Side-chain substitutions in a minibinder against a Pedobacter nuclear transport factor 2 family protein

The target was a nuclear transport factor 2 family protein from Pedobacter, or possibly one domain of it: MTPNEQLINKFYTAFAHSDFKTMQESYADDAIFNDPVFGNLNADQVRAMWQMLISRGKDLKIEFGQIEQQDEEKVTAIWKASYLFTATGKKVINNVKSSFEIKEGKITNQTDEFDFKKWAKQAFGFGGWLLGGTRNFKEKVGEQARKNLMGFMKKISQP

The starting design was a minibinder of 77 residues: SVYDEMMRILRSNLSDDEKVRRVKELLRRKVSDPEEVKKLFNIFLKEPDNDISFNALVALILYYDELMEELMRRAAQ

Modelled complex:
């Protein structure tokens, strides 16, 4: 494994063991992140997001593999999250492809890709299947996810 | 109307979970036609207040799931 592949292996190993602090430390302070639900997050927001998902996750199980350096700064990986979606209590199995840019041993850019419609069907059932392909529903799910993250960040910053 | 009753719950100071629960209960009492549920979906997809629309859509989705499972169960008998 290259040093950058070792960093990403450490990142997902930490995720699988609910070690959000190691995940948070993997990011540069100017890192950016994107996924289909949360949209664009800065470094503080993505650090808080992993902490929130681990802290609030039910039956969370992480499997990962195919950590591959694609060029000097780019690493890709695949991973799978299994959990109970809190709002509905339904089981979700989400398959994600992650692309990382790494500089000086820190993640500076991360893009996560997954099938939102497939995720919505699992998380919300028949109605999720019906609405999961619509842009308006995806936008509303994203706005709620960001609201939840902002609330979590306020909660953990209070004395 | 069902819409008006939904809006009264959704605009209240109740928690998101309680809003969803009460809207589902209302739908259970007042709406038995899946096509009416779909019409309400379309209305709340266009609602500009995201707290209102998201809570409405979650309740409608969960109720639609419940209703369709019941209809499929009856069709299998």
């Amino acid at each position: 494994m290259t040093p950058n592949e070792q960093l990403i292996n450490k990142f997902y190993t930490a995720f699988a063991h609910s070690d959000f602090k190691t995940m948070q430390e993997s990011y540069a302070d100017d890192a950016i992140f994107n996924d289909p639900v949360f949209g664009n997050l800065n470094a503080d927001q993505v650090r808080a997001m992993w902490q929130m998902l681990i802290s609030r996750g039910k039956d969370l199980k992480i499997e990962f593999g195919q950590i591959e350096q694609q060029d000097e700064e780019k690493v890709t990986a695949i991973w799978k999250a299994s959990y109970l979606f809190t709002a509905t209590g339904k089981k979700v199995i989400n398959n994600v492809k992650s692309s990382f840019e790494i500089k000086e041993g820190k993640i500076t850019n991360q893009t996560d890709e997954f099938d939102f419609k497939k995720w919505a069907k699992q998380a919300f059932g028949f109605g999720g299947w019906l609405l999961g392909g619509t842009r308006n529903f995806k936008e509303k799910v994203g706005e709620q996810a960001r609201k939840n993250l902002m609330g979590f960040m306020k909660k953990i910053s209070q004395p | 109307s069902v819409y008006d009753e939904m809006m009264r719950i959704l605009r209240s100071n109740l928690s998101d979970d309680e809003k969803v629960r009460r809207v589902k209960e209302l739908l259970r009492r007042k709406v038995s036609d899946p096509e009416e549920v779909k019409k309400l979906f379309n209305i709340f997809l266009k609602e500009p207040d995201n707290d209102i629309s998201f809570n409405a859509l979650v309740a409608l989705i969960l109720y639609y799931d419940e209703l369709m499972e019941e209809l499929m169960r009856r069709a299998a008998q």

The site on the target was mostly helical. F124, F126, L130, L131, F137 and V141 formed a hydrophobic surface, accompanied by the polar K140, E143, Q144 and K147 and by a strand-and-loop segment bearing F85, A87, T88 and K90. The binder faced it with helices 3 and 4 and the loop between them. All structures and binding changes described here were computed, and none was checked by measurement. Each round altered the best design so far, called the incumbent.

Round 1 tried F41I/N50E/D51W. Binder F41, in helix 3, lay against target L131, while in helix 4, N50 touched target E143 and D51 formed a salt bridge with target K147. The predicted outcome was a loss of affinity. The variant could not be placed reliably on the target, so its contacts offered no explanation.

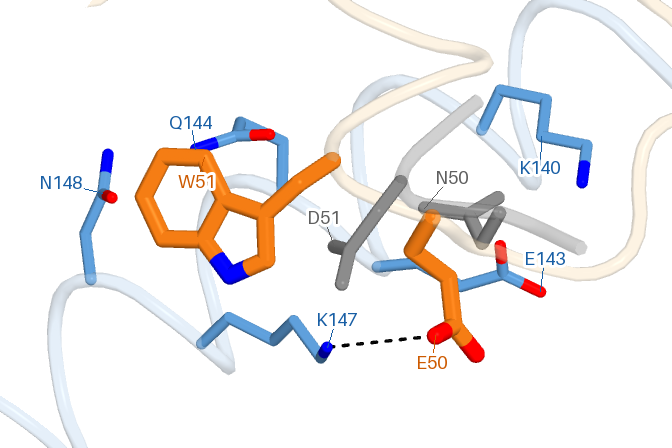
N50E and D51W near target E143 and K147, with old side chains in gray, new ones in orange and target residues in blue. The close-ups each come from a single predicted structure, whose polar contacts are dashed; the text goes by what most predictions agree on, which may be fewer bonds.

Round 2 made F54L/Y64W in helix 4, where F54 met target V141 and Q144, and Y64 met target F126 and L130. Predicted affinity went down. No dependable model of the complex emerged. Leucine may have filled less space than the ring at 54, or tryptophan may have crowded position 64.

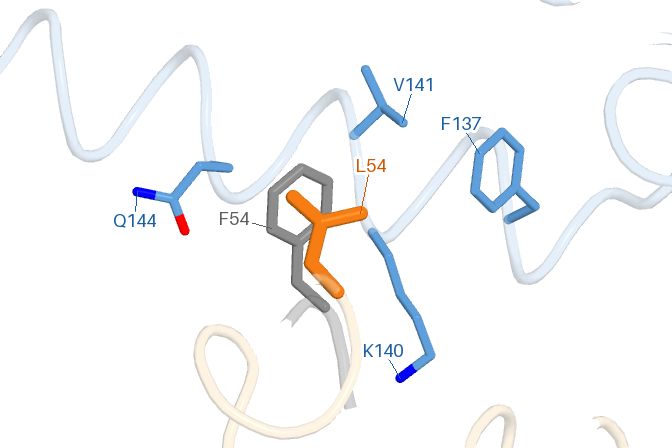
F54L beside target V141 and Q144.

Round 3 tested L45M in helix 3, where the leucine rested on target N136 and F137. The substitution was predicted neither to help nor to hurt binding, and the starting design stayed. Methionine reached the same partners, suggesting that either hydrophobic side chain of this size would serve.

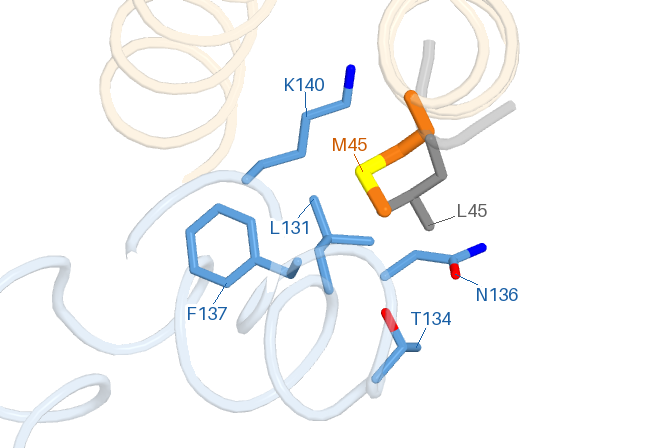
L45M near target L131, N136 and F137.

Round 4 combined F41N/E47Q. Binder F41 covered target L131, and loop residue E47 made a backbone hydrogen bond to target K140. Relative to the incumbent, modelled binding deteriorated. The bound geometry was uncertain, but since glutamine keeps the same backbone, placing a polar asparagine against a leucine seemed the likelier cost.

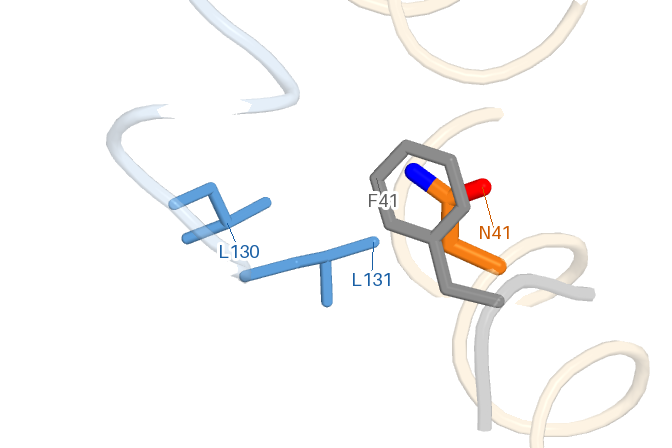
F41N, overlaid on the earlier design's pose, with target L130 and L131.

Round 5 made N50Q, lengthening a helix 4 side chain that touched target E143. This gave a better predicted binder, which became the incumbent. Q50 kept the E143 contact and added hydrogen bonds to target Q144 and the backbone of target K140. The extra methylene probably brought the amide within reach of these partners.

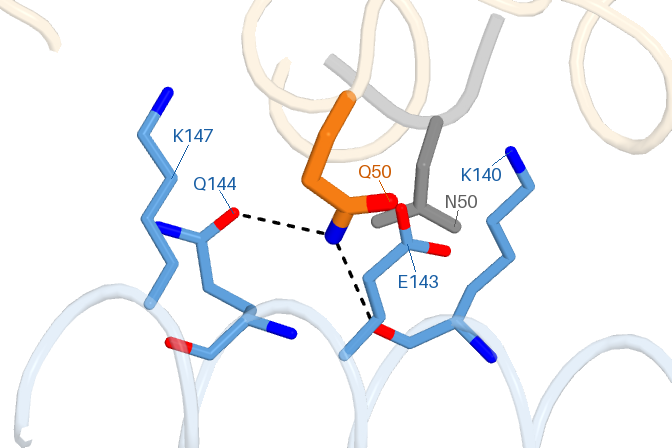
N50Q among target K140, E143 and Q144.

Round 6 tried D51Y/F54Q/L62S in helix 4. In the incumbent, D51 paired with target K147, F54 met target F124, V141 and Q144, and L62 touched target T88. The variant was expected to bind far more loosely. It had no trustworthy pose, and the loss of hydrophobic surface at 54 and 62 was only a plausible cause.

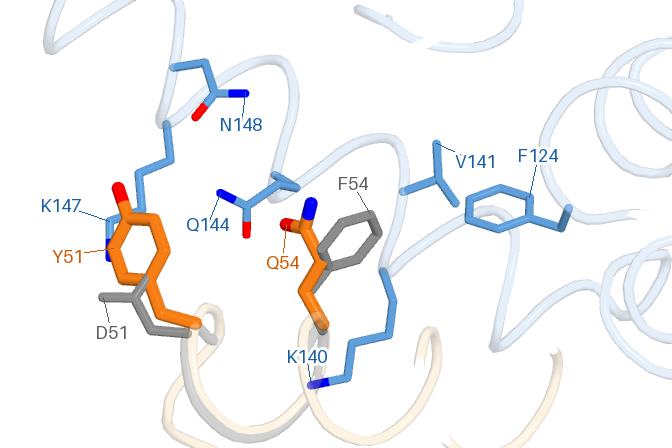
F54Q and D51Y, overlaid on the earlier design's pose, with target F124, V141, Q144 and K147.

Round 7 made Q50R/S53Q. Both helix 4 residues hydrogen-bonded to target K140, and Q50 also engaged target E143 and Q144. The prediction was a large loss of affinity, with no reliable structure. Arginine may have been repelled by the lysine, or glutamine may have been too long for position 53.

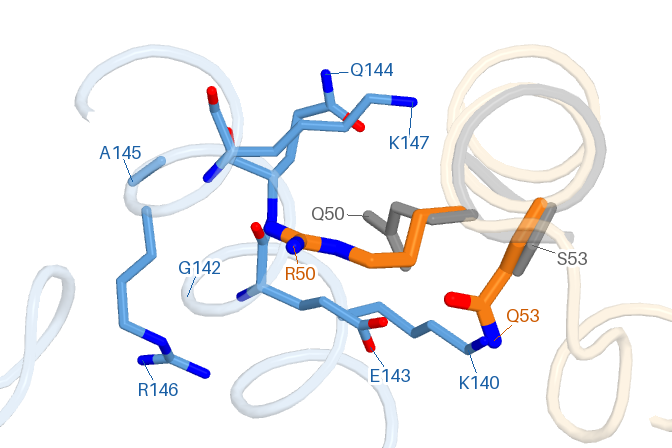
Q50R and S53Q, overlaid on the earlier design's pose, with target K140, E143 and Q144.

Round 8 tested F54Y, adding a hydroxyl to the ring that lay against target F124, V141 and Q144. Predicted affinity stayed about the same, and the substitution was not kept. Tyrosine retained V141 and Q144 but not F124, so the aromatic ring apparently preserved most of the useful packing.

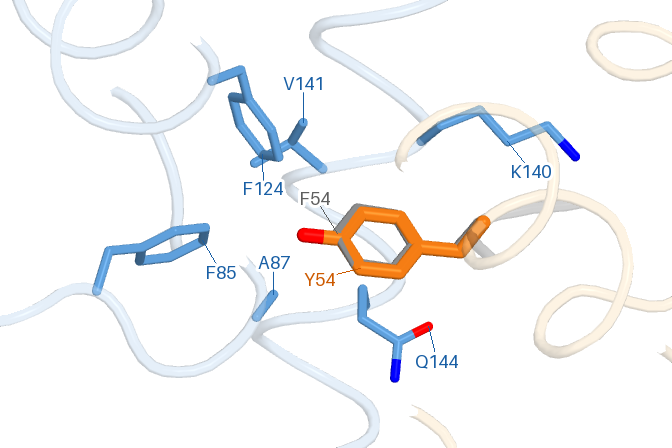
F54Y among target F124, V141 and Q144.

Round 9 took S53Q alone, replacing the serine that hydrogen-bonded to target K140. It hurt predicted binding severely. Although the new contacts could not be established, this substitution was sufficient for a loss like that of round 7. The likely reading was that little room existed between binder position 53 and the lysine.

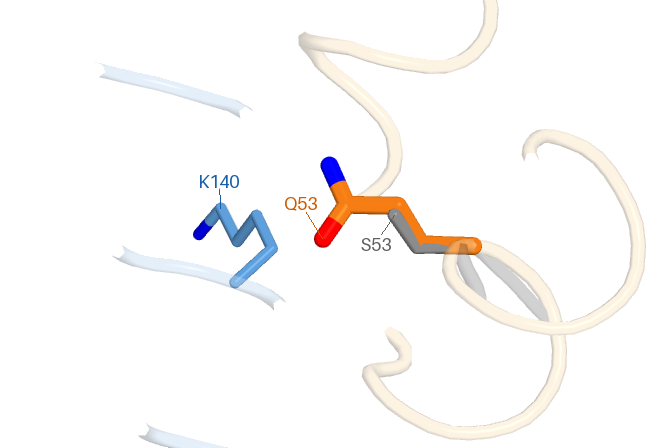
S53Q beside target K140.

Round 10 combined F54Q/I61M/M68L in helix 4. F54 met target F124, V141 and Q144, I61 met target F124 and F137, and M68 had no consistent partner. Computed binding deteriorated sharply, and the pose was unresolved. F54Q had now appeared in two large losses, which cast suspicion on it without isolating it.

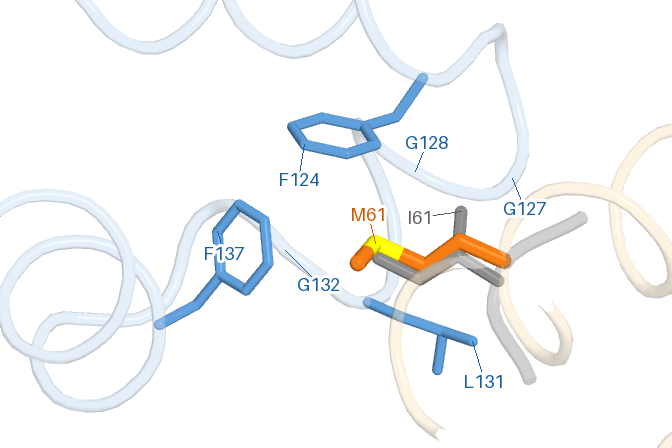
I61M near target F124, L131 and F137.

Round 11 made S53A/F54W/I61S. Binder S53 hydrogen-bonded to target K140, while F54 and I61 shared target F124 and reached neighbours such as V141 and F137. The result was a far better predicted binder, and all three substitutions were carried forward.

A53 lay against target K140. W54 kept the old ring's partners and extended to target F85, and S61 touched target F124 and hydrogen-bonded to its backbone. In helix 3, binder K38 gained target L130, and F41 gained G127 and L130, although binder D65 lost a hydrogen bond to the backbone of target G127. Smaller residues at 53 and 61 may have let the helices settle closer while the indole covered more hydrophobic surface, but no single substitution could be credited.

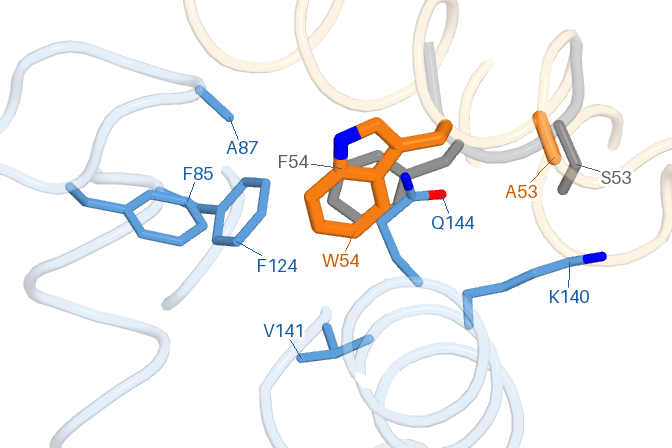
F54W and S53A with target F85, F124, K140, V141 and Q144.

Round 12 tried F41Q/P48V/L62F. Binder F41 now spanned target G127, L130 and L131, loop residue P48 grazed target K140, and L62 touched target T88. Binding was expected to be far looser. The binder shifted on the target: Q41 kept only L131, V48 had no lasting contact, and F62 still met T88. Binder K38, V58 and M72 lost target L130, A87 and F126, respectively. Removing the ring at 41 or the proline's restraint on the loop could have unseated the helices.

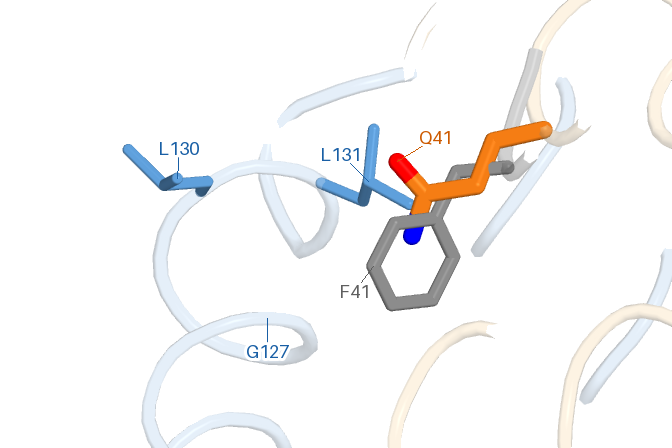
F41Q beside target G127, L130 and L131.

Round 13 made F41M/Q50N/D65E. F41 covered target G127, L130 and L131, and Q50 engaged target K140, E143 and Q144. D65, in helix 4, formed a salt bridge with target K90, touched G125 and F126, and hydrogen-bonded to the F126 backbone. The predicted outcome was a large loss of affinity. M41 reached only L131, N50 lost the K140 backbone bond, and E65 kept the salt bridge but lost G125 and the F126 backbone bond. Binder S61 also lost its bond to target F124. Chemically conservative substitutions seemed to have disturbed a fit that depended on exact length and shape.

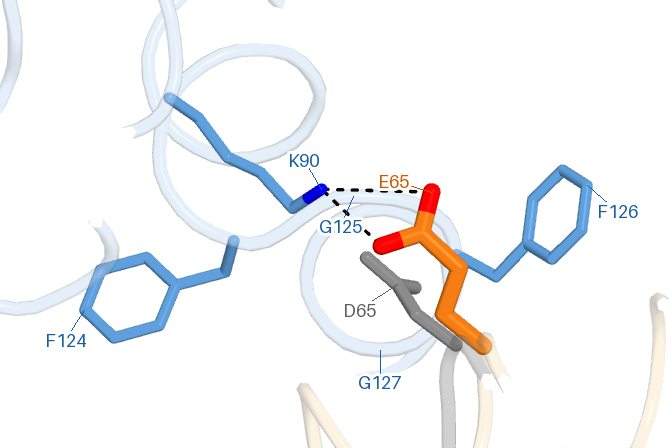
D65E near target K90, G125 and F126.

Round 14 combined D51S/E69Y in helix 4. D51 formed the salt bridge with target K147, and E69 only brushed target F126. Predicted affinity went up, and the variant became the incumbent. S51 had only marginal contact with K147, while Y69 lay against F126. The new aromatic packing may have outweighed the salt bridge, since ion pairs exposed to water often contribute little, but the two substitutions were not tested separately.

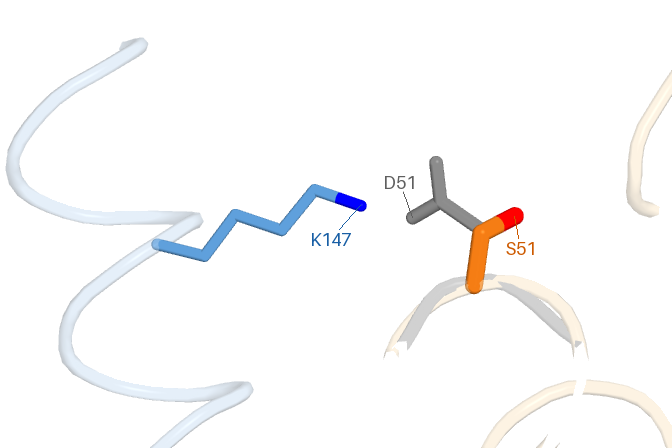
D51S beside target K147.

Round 15 tried I52R/S61F in helix 4. I52 had no consistent partner, and S61 hydrogen-bonded to the backbone of target F124. The pair hurt predicted binding. R52 found no partner either. F61 gave up the hydrogen bond and touched target F124, G127, L131 and F137, yet binder W54 lost target F85 and A87, and F41 lost G127. The bulky ring may have propped the interface apart, gaining contacts at the expense of other residues.

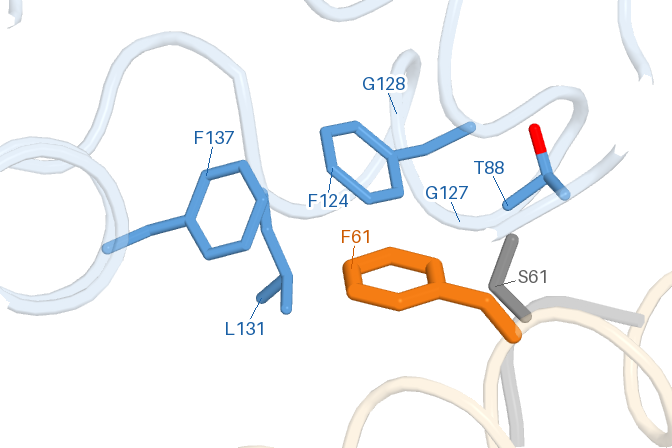
S61F among target F124, G127, L131 and F137.

Round 16 made A53E/M72L in helix 4, where A53 rested on target K140 and M72 on target F126. Modelled binding deteriorated greatly, and no dependable pose was found. Glutamate might have been expected to pair with the lysine, but the result fitted the shortage of space inferred from S53Q. A cost from M72L could not be excluded.

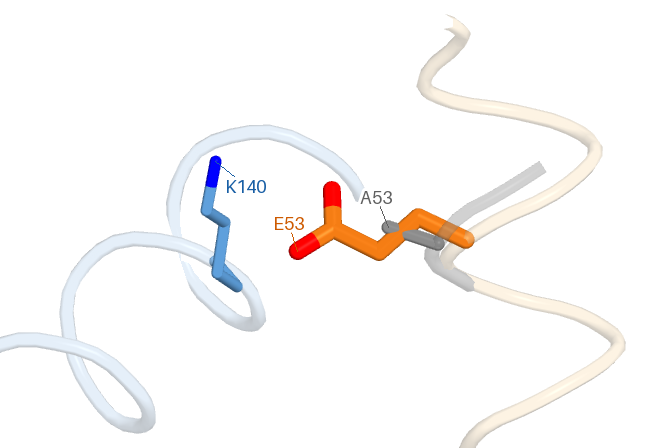
A53E beside target K140.

Round 17 combined F41A/E47D/Q50Y. F41 covered target G127, L130 and L131, E47 bonded through its backbone to target K140, and Q50 bonded to target K140 and Q144. These substitutions made a far poorer predicted binder. D47 kept the backbone bond, but A41 scarcely reached L131, and Y50 touched E143 without the glutamine's hydrogen bonds. Lost packing at 41 and lost polar contacts at 50 probably both contributed.

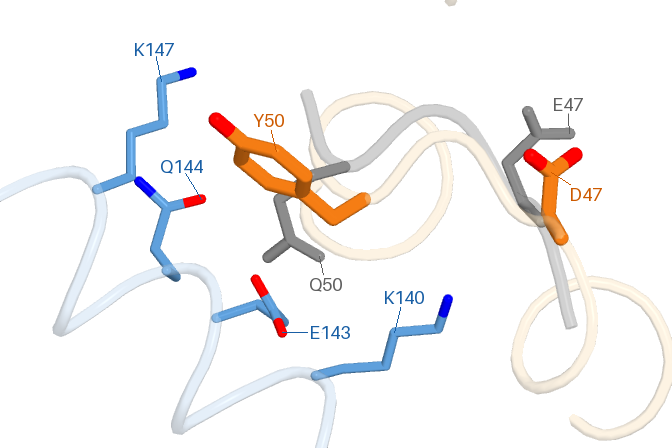
Q50Y and E47D near target K140, E143 and Q144.

Round 18 tried K38G/D65E. K38, in helix 3, lay against target L130, and D65 held target K90 and the F126 backbone. The variant was expected to bind far more loosely. G38 only grazed target L131, and E65 again kept the salt bridge while losing the backbone bond. Charge alone seemed insufficient at 65, although glycine also removed packing and may have weakened its helix.

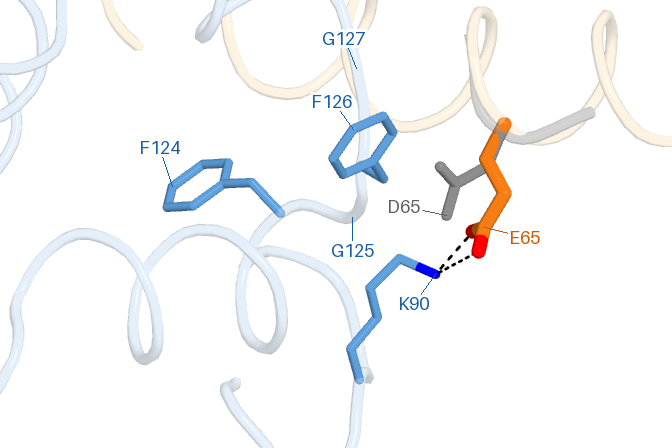
D65E with target K90 and F126.

Round 19 tested Y64F, removing the hydroxyl from a helix 4 ring that rested on target F126 and G127. The prediction was essentially no change in affinity, and the incumbent stayed. F64 kept the same partners, suggesting that the ring did the work.

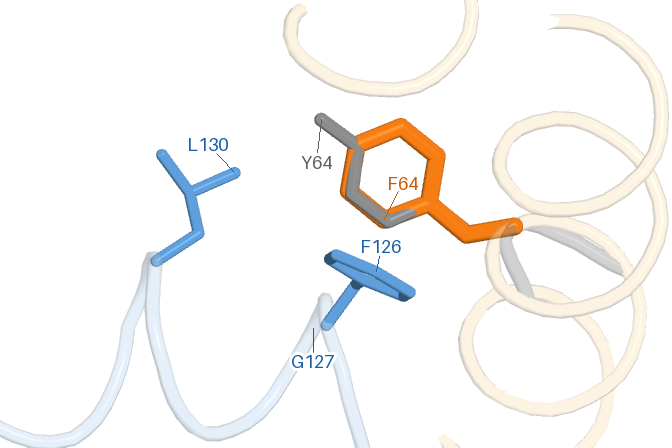
Y64F near target F126, G127 and L130.

The best design overall was that of round 14, which carried N50Q/D51S/S53A/F54W/I61S/E69Y and was predicted to bind far better than the start. Its sequence was: SVYDEMMRILRSNLSDDEKVRRVKELLRRKVSDPEEVKKLFNIFLKEPDQSIAWNALVALSLYYDELMYELMRRAAQ

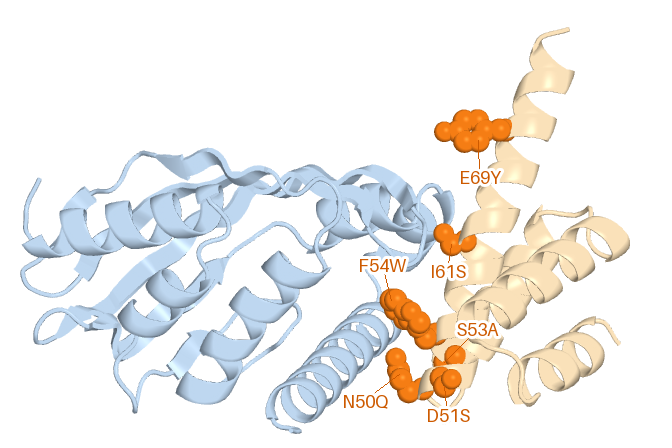
The final complex, with the target in pale blue, the binder in pale orange and side chains that differ from the start as orange spheres.

The predictions favored a binder that covered the target's hydrophobic surface with aromatic rings. Binder W54 spanned target F85, A87, F124, V141 and Q144, and F41 covered target G127, L130 and L131. Every variant lacking a ring at either position fared worse, though each carried other substitutions. Binder Y64, M68, Y69 and M72 gathered around target F126. Position 64 accepted tyrosine or phenylalanine, and position 45 accepted leucine or methionine.

At the polar contacts, the predictions favored side chains of a length that reached the target's backbone: glutamine at binder position 50 for K140, serine at 61 for F124, and aspartate at 65 for F126, along with its salt bridge to K90. The salt bridge from binder position 51 appeared dispensable, at least alongside Y69. Position 53, facing target K140, was best kept small, as alanine or serine. A long side chain there was the clearest thing to avoid, and the combined substitutions also argued against a bulky ring at 61, glutamate at 65, and giving up the glutamine at 50.